Side-chain replacements in a minibinder against a DsrE/DsrF-like protein

The target was a DsrE/DsrF-like family protein from Picrophilus torridus.

Target sequence: MDRLLIIIVSGDKERAMLGMNFAMHTTIDTKLVLFGPSENLVTEDDDARNMASKLIENGIITTACINYVKDKPAESKLREMRIVLEPVGKIISDYIKDGYVPVTF

Starting binder sequence: NKKISKSEKKFFQQMFEVFEEQFQQMGGVDPDAKPALEELKDFVDNANSAEQFAKAMNMMAYFMIRIFRELRRRRGRRKKKKKKKKS

The predicted pose of the binder on its target:
């Protein structure tokens, strides 16, 4: 089974949007995890938030890293978007065990 | 079969560059991947239509999956060898 895990780290809008657009348009079974500056970007930038909301609606984004946003404004905003916050090491390890191949943006 | 815009082509080329960064790191572990990466780059550079770029996205994904699985297979063999020598 061919499965991708896209990990968006970058807070650079152009780079983060590359990864999110890949996830939106690929025909391969794909999940996307937010980790690091991208977690702030999707709560602060209208275009990034709108794309992330579409990916959440499609079940492509379900999780993001708790450790980066804990006790910051982004934590509550990500939870309001219905993202589950967990340690990213566990998130990524679980996906790899399920056959997902990671690609980082 | 519509042609893509100049900005859309630039966007897809930038997407390939991200995959290329990770291929190069893994290519140091699997040198046999280099010719296949060059074929993928040529396909991306010459693609002109939405259909060709959809194919390019799948080729990027399948190539990354192949290389990542080969890397894990090689690491698994190395760990078994070290385990036997250490006992």
């Amino acid at each position: 089974m061919d499965r991708l895990l896209i990990i968006i780290v970058s807070g650079d809008k152009e780079r983060a949007m590359l990864g999110m657009n890949f996830a939106m348009h690929t025909t391969i079974d794909t999940k996307l995890v937010l980790f690091g500056p991208s977690e702030n970007l999707v709560t602060e930038d209208d275009d990034a938030r709108n794309m992330a909301s579409k990916l959440i609606e499609n079940g492509i984004i379900t999780t993001a890293c708790i450790n980066y946003v804990k006790d910051k404004p982004a934590e509550s905003k990500l939870r309001e978007m219905r993202i589950v916050l967990e340690p990213v090491g566990k998130i990524i390890s679980d996906y790899i065990k399920d056959g997902y191949v990671p690609v980082t943006f | 079969n519509k042609k893509i815009s100049k900005s859309e082509k630039k966007f897809f080329q930038q997407m390939f560059e991200v995959f290329e960064e990770q291929f190069q790191q893994m290519g140091g572990v699997d040198p046999d991947a280099k010719p296949a990466l060059e074929e993928l780059k040529d396909f991306v550079d010459n693609a002109n239509s939405a259909e060709q770029f959809a194919k390019a996205m799948n080729m990027m994904a399948y190539f990354m999956i192949r290389i990542f699985r080969e890397l894990r297979r090689r690491r698994g063999r190395r760990k078994k060898k070290k385990k036997k020598k250490k006992s």

All structures and effects on binding were computed rather than measured, with each outcome reflecting how a structure prediction model rated the interface.

The first mutant changed binder Phe68 to Trp, in helix 3, and was predicted to be neutral. Both rings rested against target Val101 and Pro102, so the larger one found no new partner. The starting design remained the template, the best design so far on which each mutant was built.

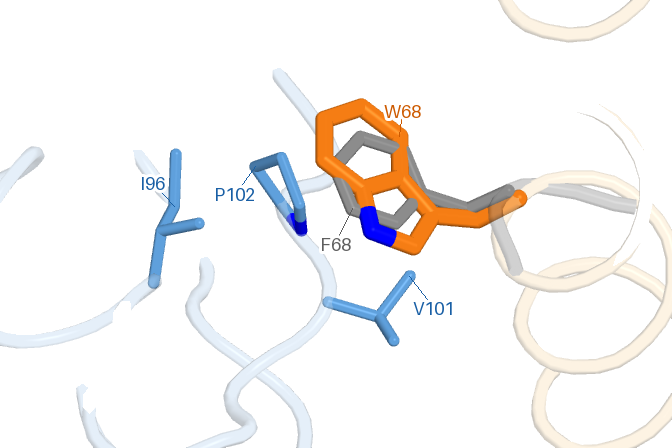
Phe68 to Trp is shown with target Ile96, Val101 and Pro102, the old side chain in gray, the new in orange and target residues in blue. In every panel, a dashed line is a polar contact in that particular model; the text follows the consensus of the predictions, so the two can differ.

Replacing Gln14 with Arg in helix 1 raised computed binding. A hydrogen bond to target Glu14 became a salt bridge, and packing against target Leu18 persisted. The charge pair apparently outweighed any repulsion from nearby target Arg15. This mutant became the template.

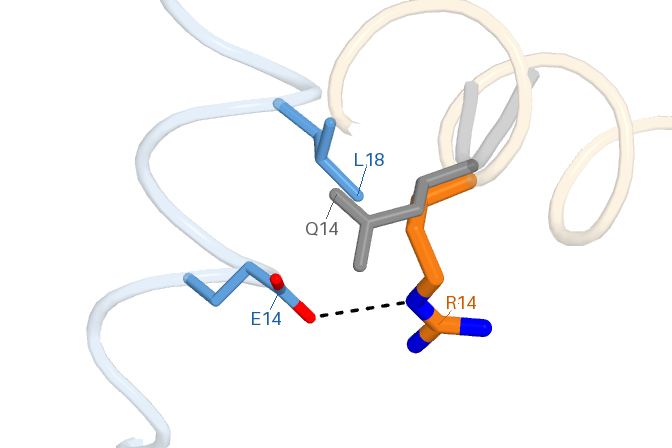
Gln14 to Arg is shown with target Glu14 and Leu18.

Ile65 to Leu, in helix 3, was inferior by the score and was discarded. Both isomers touched target Asp2, Leu4 and Val101. Elsewhere, binder Asn58 gained hydrogen bonds, but Met57 lost target Thr26 and Met64 lost target Val101. Moving the side chain's branch point may have disturbed neighboring packing.

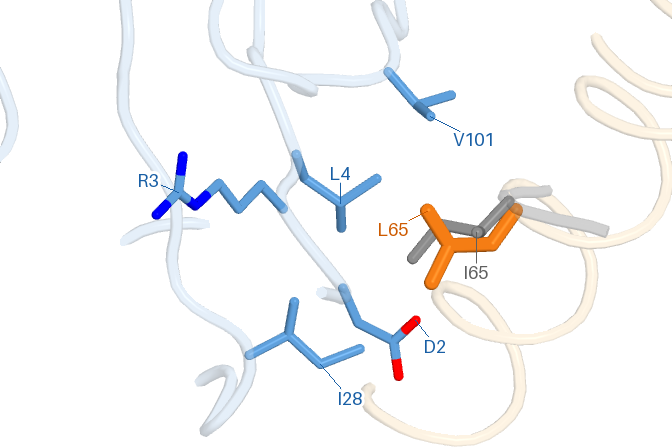
Ile65 to Leu appears with target Asp2, Arg3, Leu4, Ile28 and Val101.

Phe11 to Glu with Glu21 to Gln, both in helix 1, was predicted to be deleterious. Phe11 had covered target Met17, Leu18 and Asn21; Glu kept Leu18 and hydrogen-bonded to Asn21 but lost Met17. Gln21 only grazed target Arg15, where there had been a salt bridge. Either loss could have mattered, and neither replacement was kept.

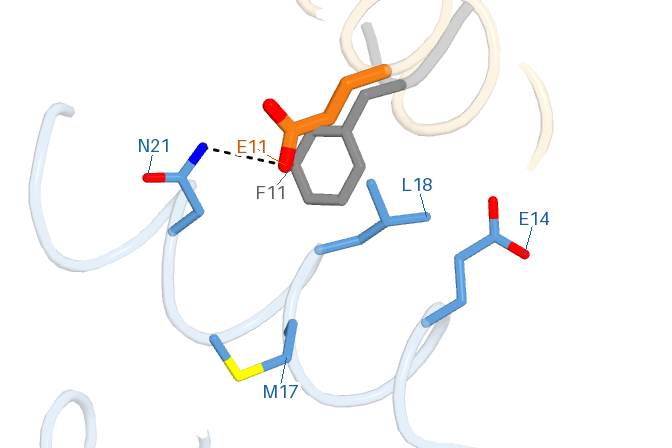
Phe11 to Glu appears with target Glu14, Met17, Leu18 and Asn21.

Pairing Phe11 to Leu with Glu21 to Arg sent computed binding sharply down. The binder could not be placed reliably, leaving no new contacts to read. Arg21 would plausibly repel target Arg15, the former partner of Glu21, although the smaller Leu11 may also have contributed. The template stood.

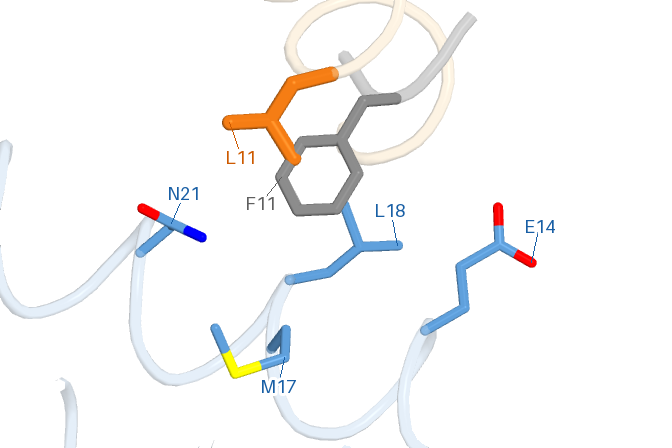
Phe11 to Leu appears with target Glu14, Met17, Leu18 and Asn21.

Phe11 to Met together with Met57 to Val, in helix 3, was predicted to stabilize the complex. Met11 retained target Leu18 and Asn21 but not Met17, while Val57 preserved contact with target Phe22, His25 and Thr26. Binder Asn58 gained hydrogen bonds to target Thr26 and the Thr27 backbone, and Met60 reached target Phe22, although Met64 lost target Val101. Compact valine may have let its neighbors settle, but neither replacement was tested alone. Both entered the template.

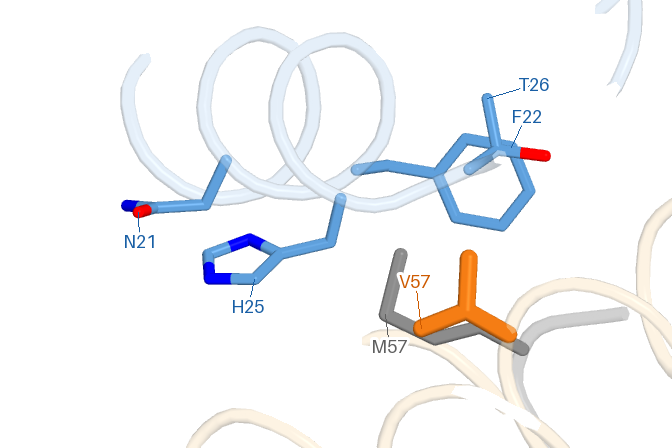
Met57 to Val is shown with target Asn21, Phe22, His25 and Thr26.

Gln13 to Arg, in helix 1, left computed binding about level and was not retained. Neither side chain made lasting contact with the target, which probably explains the indifference, even though binder Met64 regained target Val101.

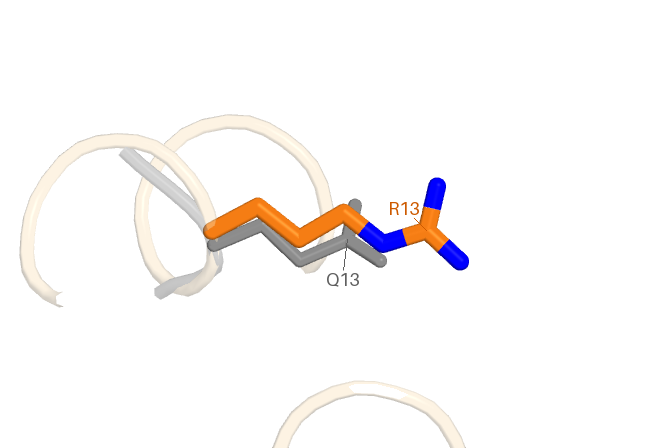
Gln13 to Arg is shown with no target residue near enough to draw.

Gln22 to His in helix 1, combined with Asn58 to Glu in helix 3, was inferior by the score and was set aside. His22 preserved packing with target Val103 and Thr104 and the hydrogen bond to the latter's backbone. Glu58 kept the hydrogen bonds to target Thr26 and Thr27 and added packing there. These contacts did not explain the decline.

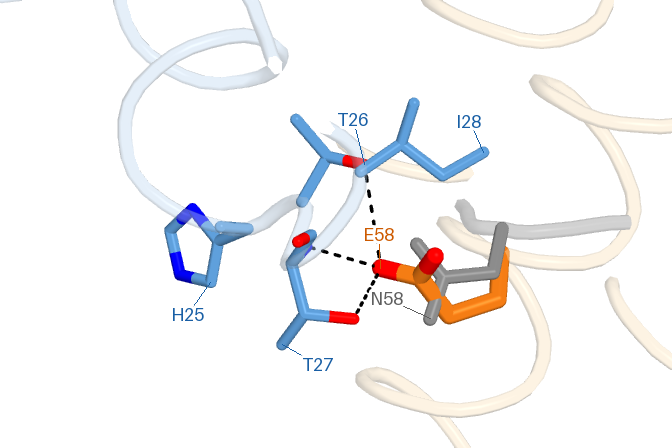
Asn58 to Glu appears with target His25, Thr26, Thr27 and Ile28.

Phe53 to Ser with Asn58 to Trp, both in helix 3, was predicted to destabilize the complex. Position 53 had no persistent target contact before or after. Trp58 leaned on target Ile28 and gave up the hydrogen bonds to target Thr26 and Thr27, while binder Tyr62 lost target Asp2 and Ile28. A bulky ring seemed ill suited to this polar loop, though Ser53 could have shared the blame. Both were dropped.

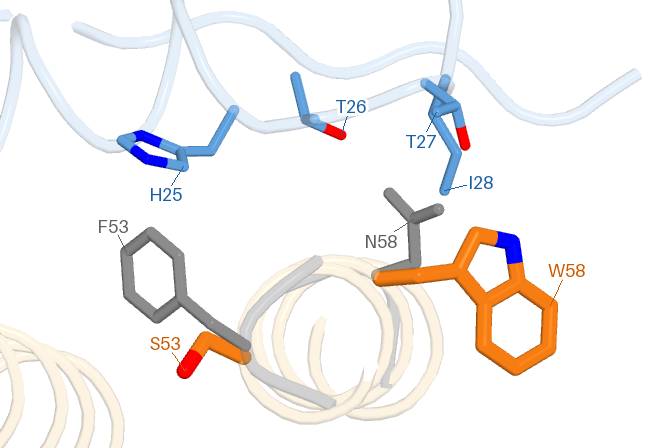
Asn58 to Trp and Phe53 to Ser appear with target His25, Thr26, Thr27 and Ile28.

With Met11 to Ile and, in helix 3, Tyr62 to Phe, computed binding went down. Ile11 held target Leu18 but lost Asn21, whereas Phe62 still met target Asp2 and Ile28. The shorter reach of isoleucine was a possible cause, inseparable here from removal of the tyrosine hydroxyl. The template was unchanged.

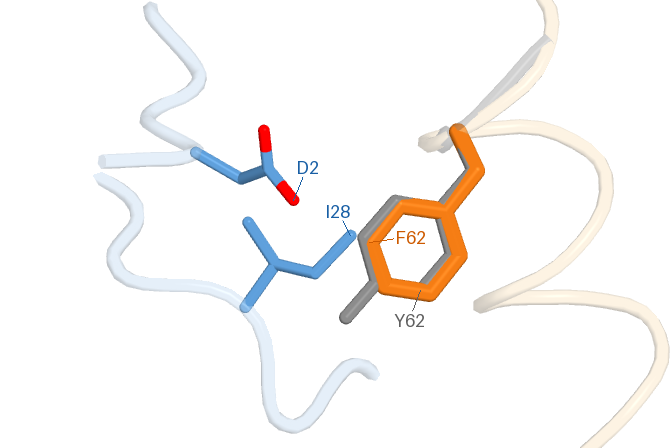
Tyr62 to Phe is shown with target Asp2 and Ile28.

Phe19 to Tyr in helix 1, along with Phe68 to Leu, was far inferior by the score and was rejected. No trustworthy bound arrangement emerged. In the template, Phe19 lay against target Phe22 and Val103, and Phe68 against target Val101 and Pro102. Burying a hydroxyl in the first nonpolar patch, or withdrawing a ring from the second, could have been costly.

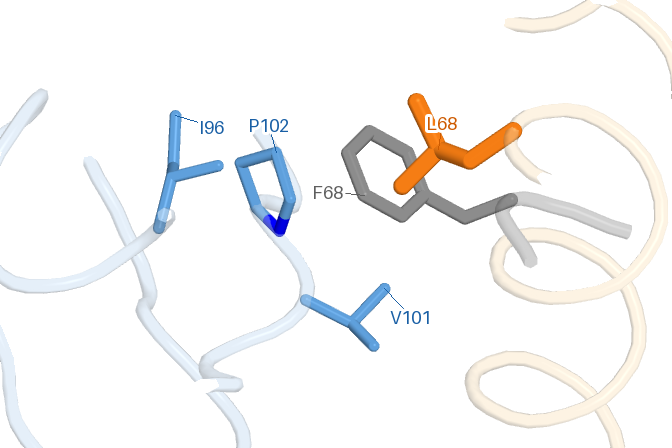
Phe68 to Leu is shown with target Ile96, Val101 and Pro102.

Met11 to Thr plus Arg69 to Tyr, in helix 3, was predicted to be deleterious. Thr11 touched target Leu18 but no longer Asn21. Arg69 had formed a salt bridge with target Asp2 and a hydrogen bond to the backbone of target Met1; Tyr offered only packing against target Val101, probably a poor exchange. Either replacement could have been responsible, and neither was carried forward.

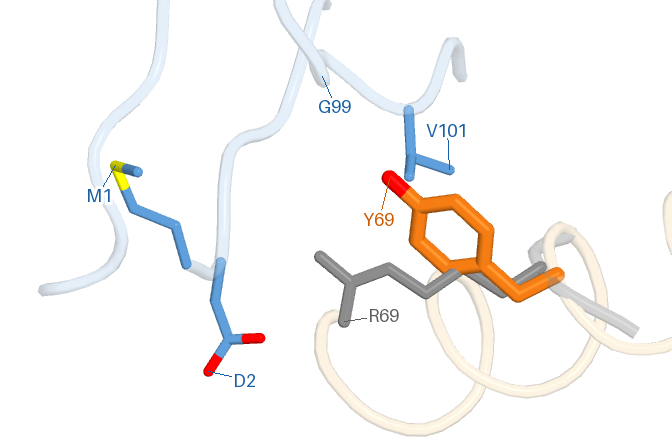
Arg69 to Tyr appears with target Met1, Asp2, Gly99 and Val101.

The mutant combining Gln22 to Asn and Asn58 to Asp was superior by the score and became the template. Asn22 stopped packing against target Thr104 but kept the hydrogen bond to its backbone and the contact with target Val103. Asp58 retained the hydrogen bonds to target Thr26 and Thr27 and added packing against Thr27, while binder Met64 recovered target Val101. Since the larger His and Glu pair had fared worse, short polar groups seemed to fit better at one or both sites.

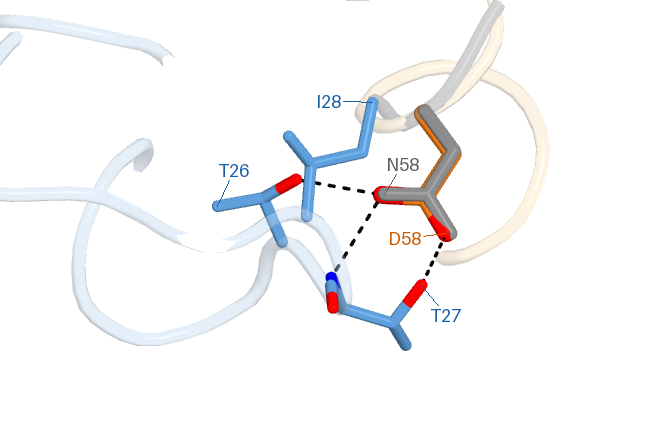
Asn58 to Asp is shown with target Thr26, Thr27 and Ile28.

Arg14 to Ile was predicted to destabilize the complex greatly, so Arg stayed. Isoleucine still touched target Leu18 but could not form the salt bridge with target Glu14. Together with the earlier gain over Gln, this pointed to charge pairing as the position's main contribution.

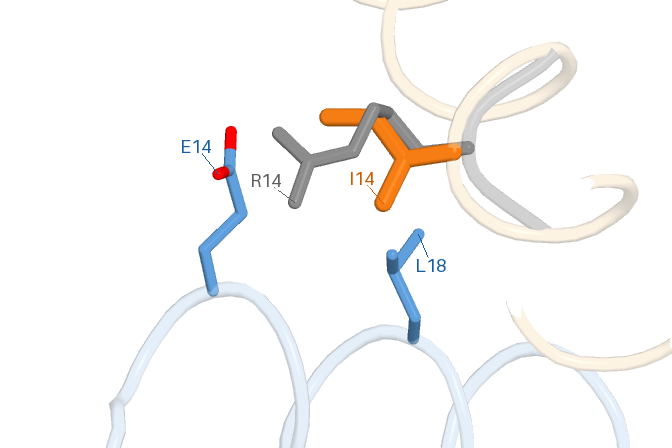
Arg14 to Ile is shown with target Glu14 and Leu18.

Met11 to Phe with Ala54 to Tyr, in helix 3, was equivalent by the score and was not adopted. Phe11 restored contact with target Met17, and Tyr54 reached target His25 where alanine had lacked a stable partner. Binder Ala61 lost target Ile28, however, perhaps offsetting the added packing.

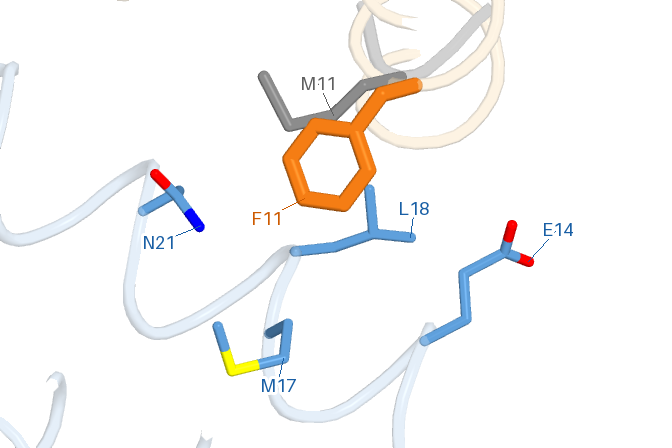
Met11 to Phe appears with target Glu14, Met17, Leu18 and Asn21.

Phe68 to Trp with Arg78 to Lys, farther along helix 3, was predicted to be neutral, leaving the template as it was. Trp68 now reached target Ile96 as well as Val101 and Pro102, to no evident advantage. Neither residue at position 78 engaged the target consistently.

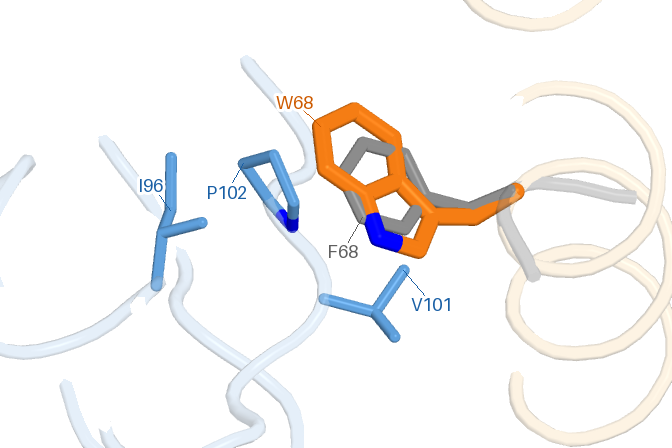
Phe68 to Trp appears with target Ile96, Val101 and Pro102.

Ala61 to Trp, in helix 3, made computed binding fall steeply and was discarded. The alanine methyl had nestled among target Leu4, Phe22 and Ile28. The mutant had no dependable modelled placement, most likely because a large ring at this close approach held the helix off the surface.

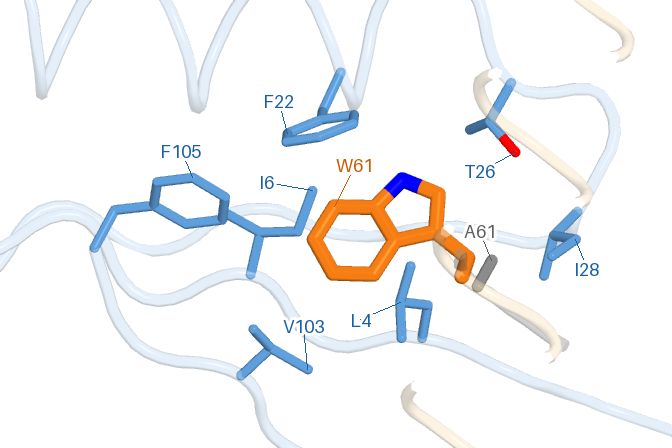
Ala61 to Trp appears with target Leu4, Ile6, Phe22, Thr26, Ile28, Val103 and Phe105.

Asn22 to Trp was inferior by the score, and Asn was retained. Trp lost the hydrogen bond to the backbone of target Thr104 and merely brushed target Val103. Binder Phe19 also came away from target Phe22 and Val103, suggesting that the bulk disrupted packing which new contacts elsewhere could not replace.

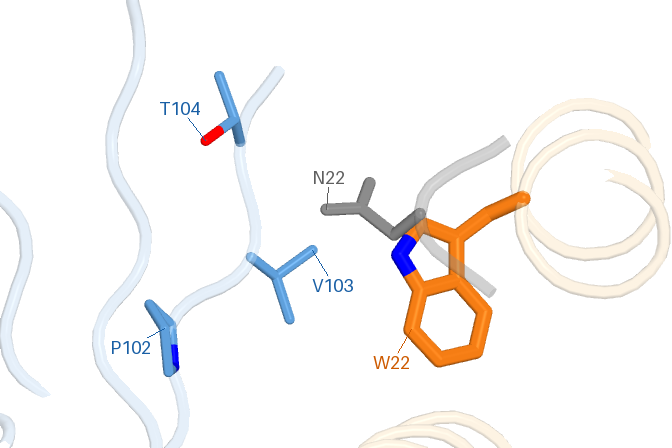
Asn22 to Trp is shown with target Pro102, Val103 and Thr104.

Met11 to Phe with Phe68 to Trp left computed binding essentially unchanged and was not kept. Phe11 again added target Met17, while Trp68 lay against target Val101 and Pro102 as Phe had. Both positions appeared to tolerate either side chain.

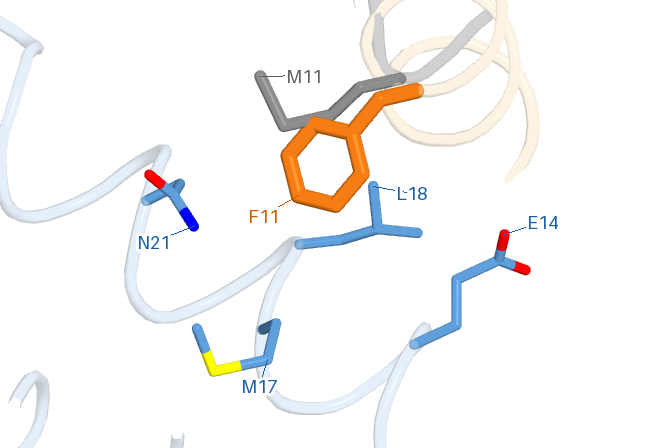
Met11 to Phe is shown with target Glu14, Met17, Leu18 and Asn21.

The best design carried Phe11 to Met, Gln14 to Arg, Gln22 to Asn, Met57 to Val and Asn58 to Asp. It was far superior to the start by the score, and its interface was predicted with confidence.

Final binder sequence: NKKISKSEKKMFQRMFEVFEENFQQMGGVDPDAKPALEELKDFVDNANSAEQFAKAVDMMAYFMIRIFRELRRRRGRRKKKKKKKKS

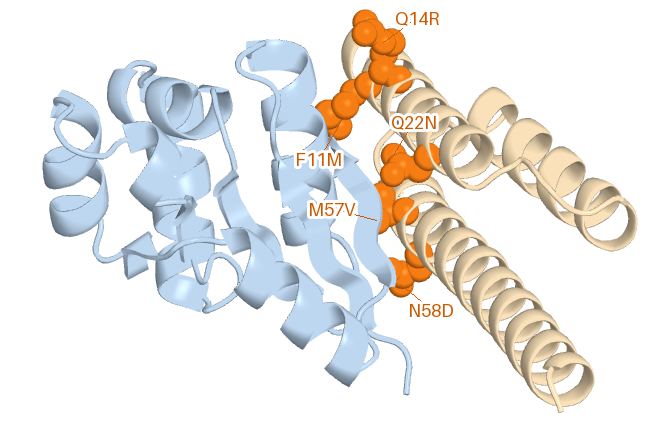
The whole final complex is shown with the target pale blue, the binder pale orange and side chains that differ from the start as orange spheres.

On binder helix 1, the predictions favored complementary charges: Arg14 opposite target Glu14 and, on evidence from paired replacements, Glu21 opposite target Arg15. They also favored Met or Phe at position 11, spanning target Leu18 and Asn21, and a compact polar Asn22 bonding to the backbone of target Thr104. Phe19 covered target Phe22 and Val103, with further packing from the untested binder residues Met15 and Val18.

On helix 3, they favored a small Ala61, Ile over Leu at 65, and Phe or Trp at 68 against target Val101 and Pro102. Paired replacements supported a compact Val57, a short polar Asp58 at target Thr26 and Thr27, and keeping Tyr62 and Arg69 beside target Asp2. The predictions argued against bulky rings at binder positions 22, 58 and 61, and against giving up salt bridges or backbone hydrogen bonds for nonpolar contact.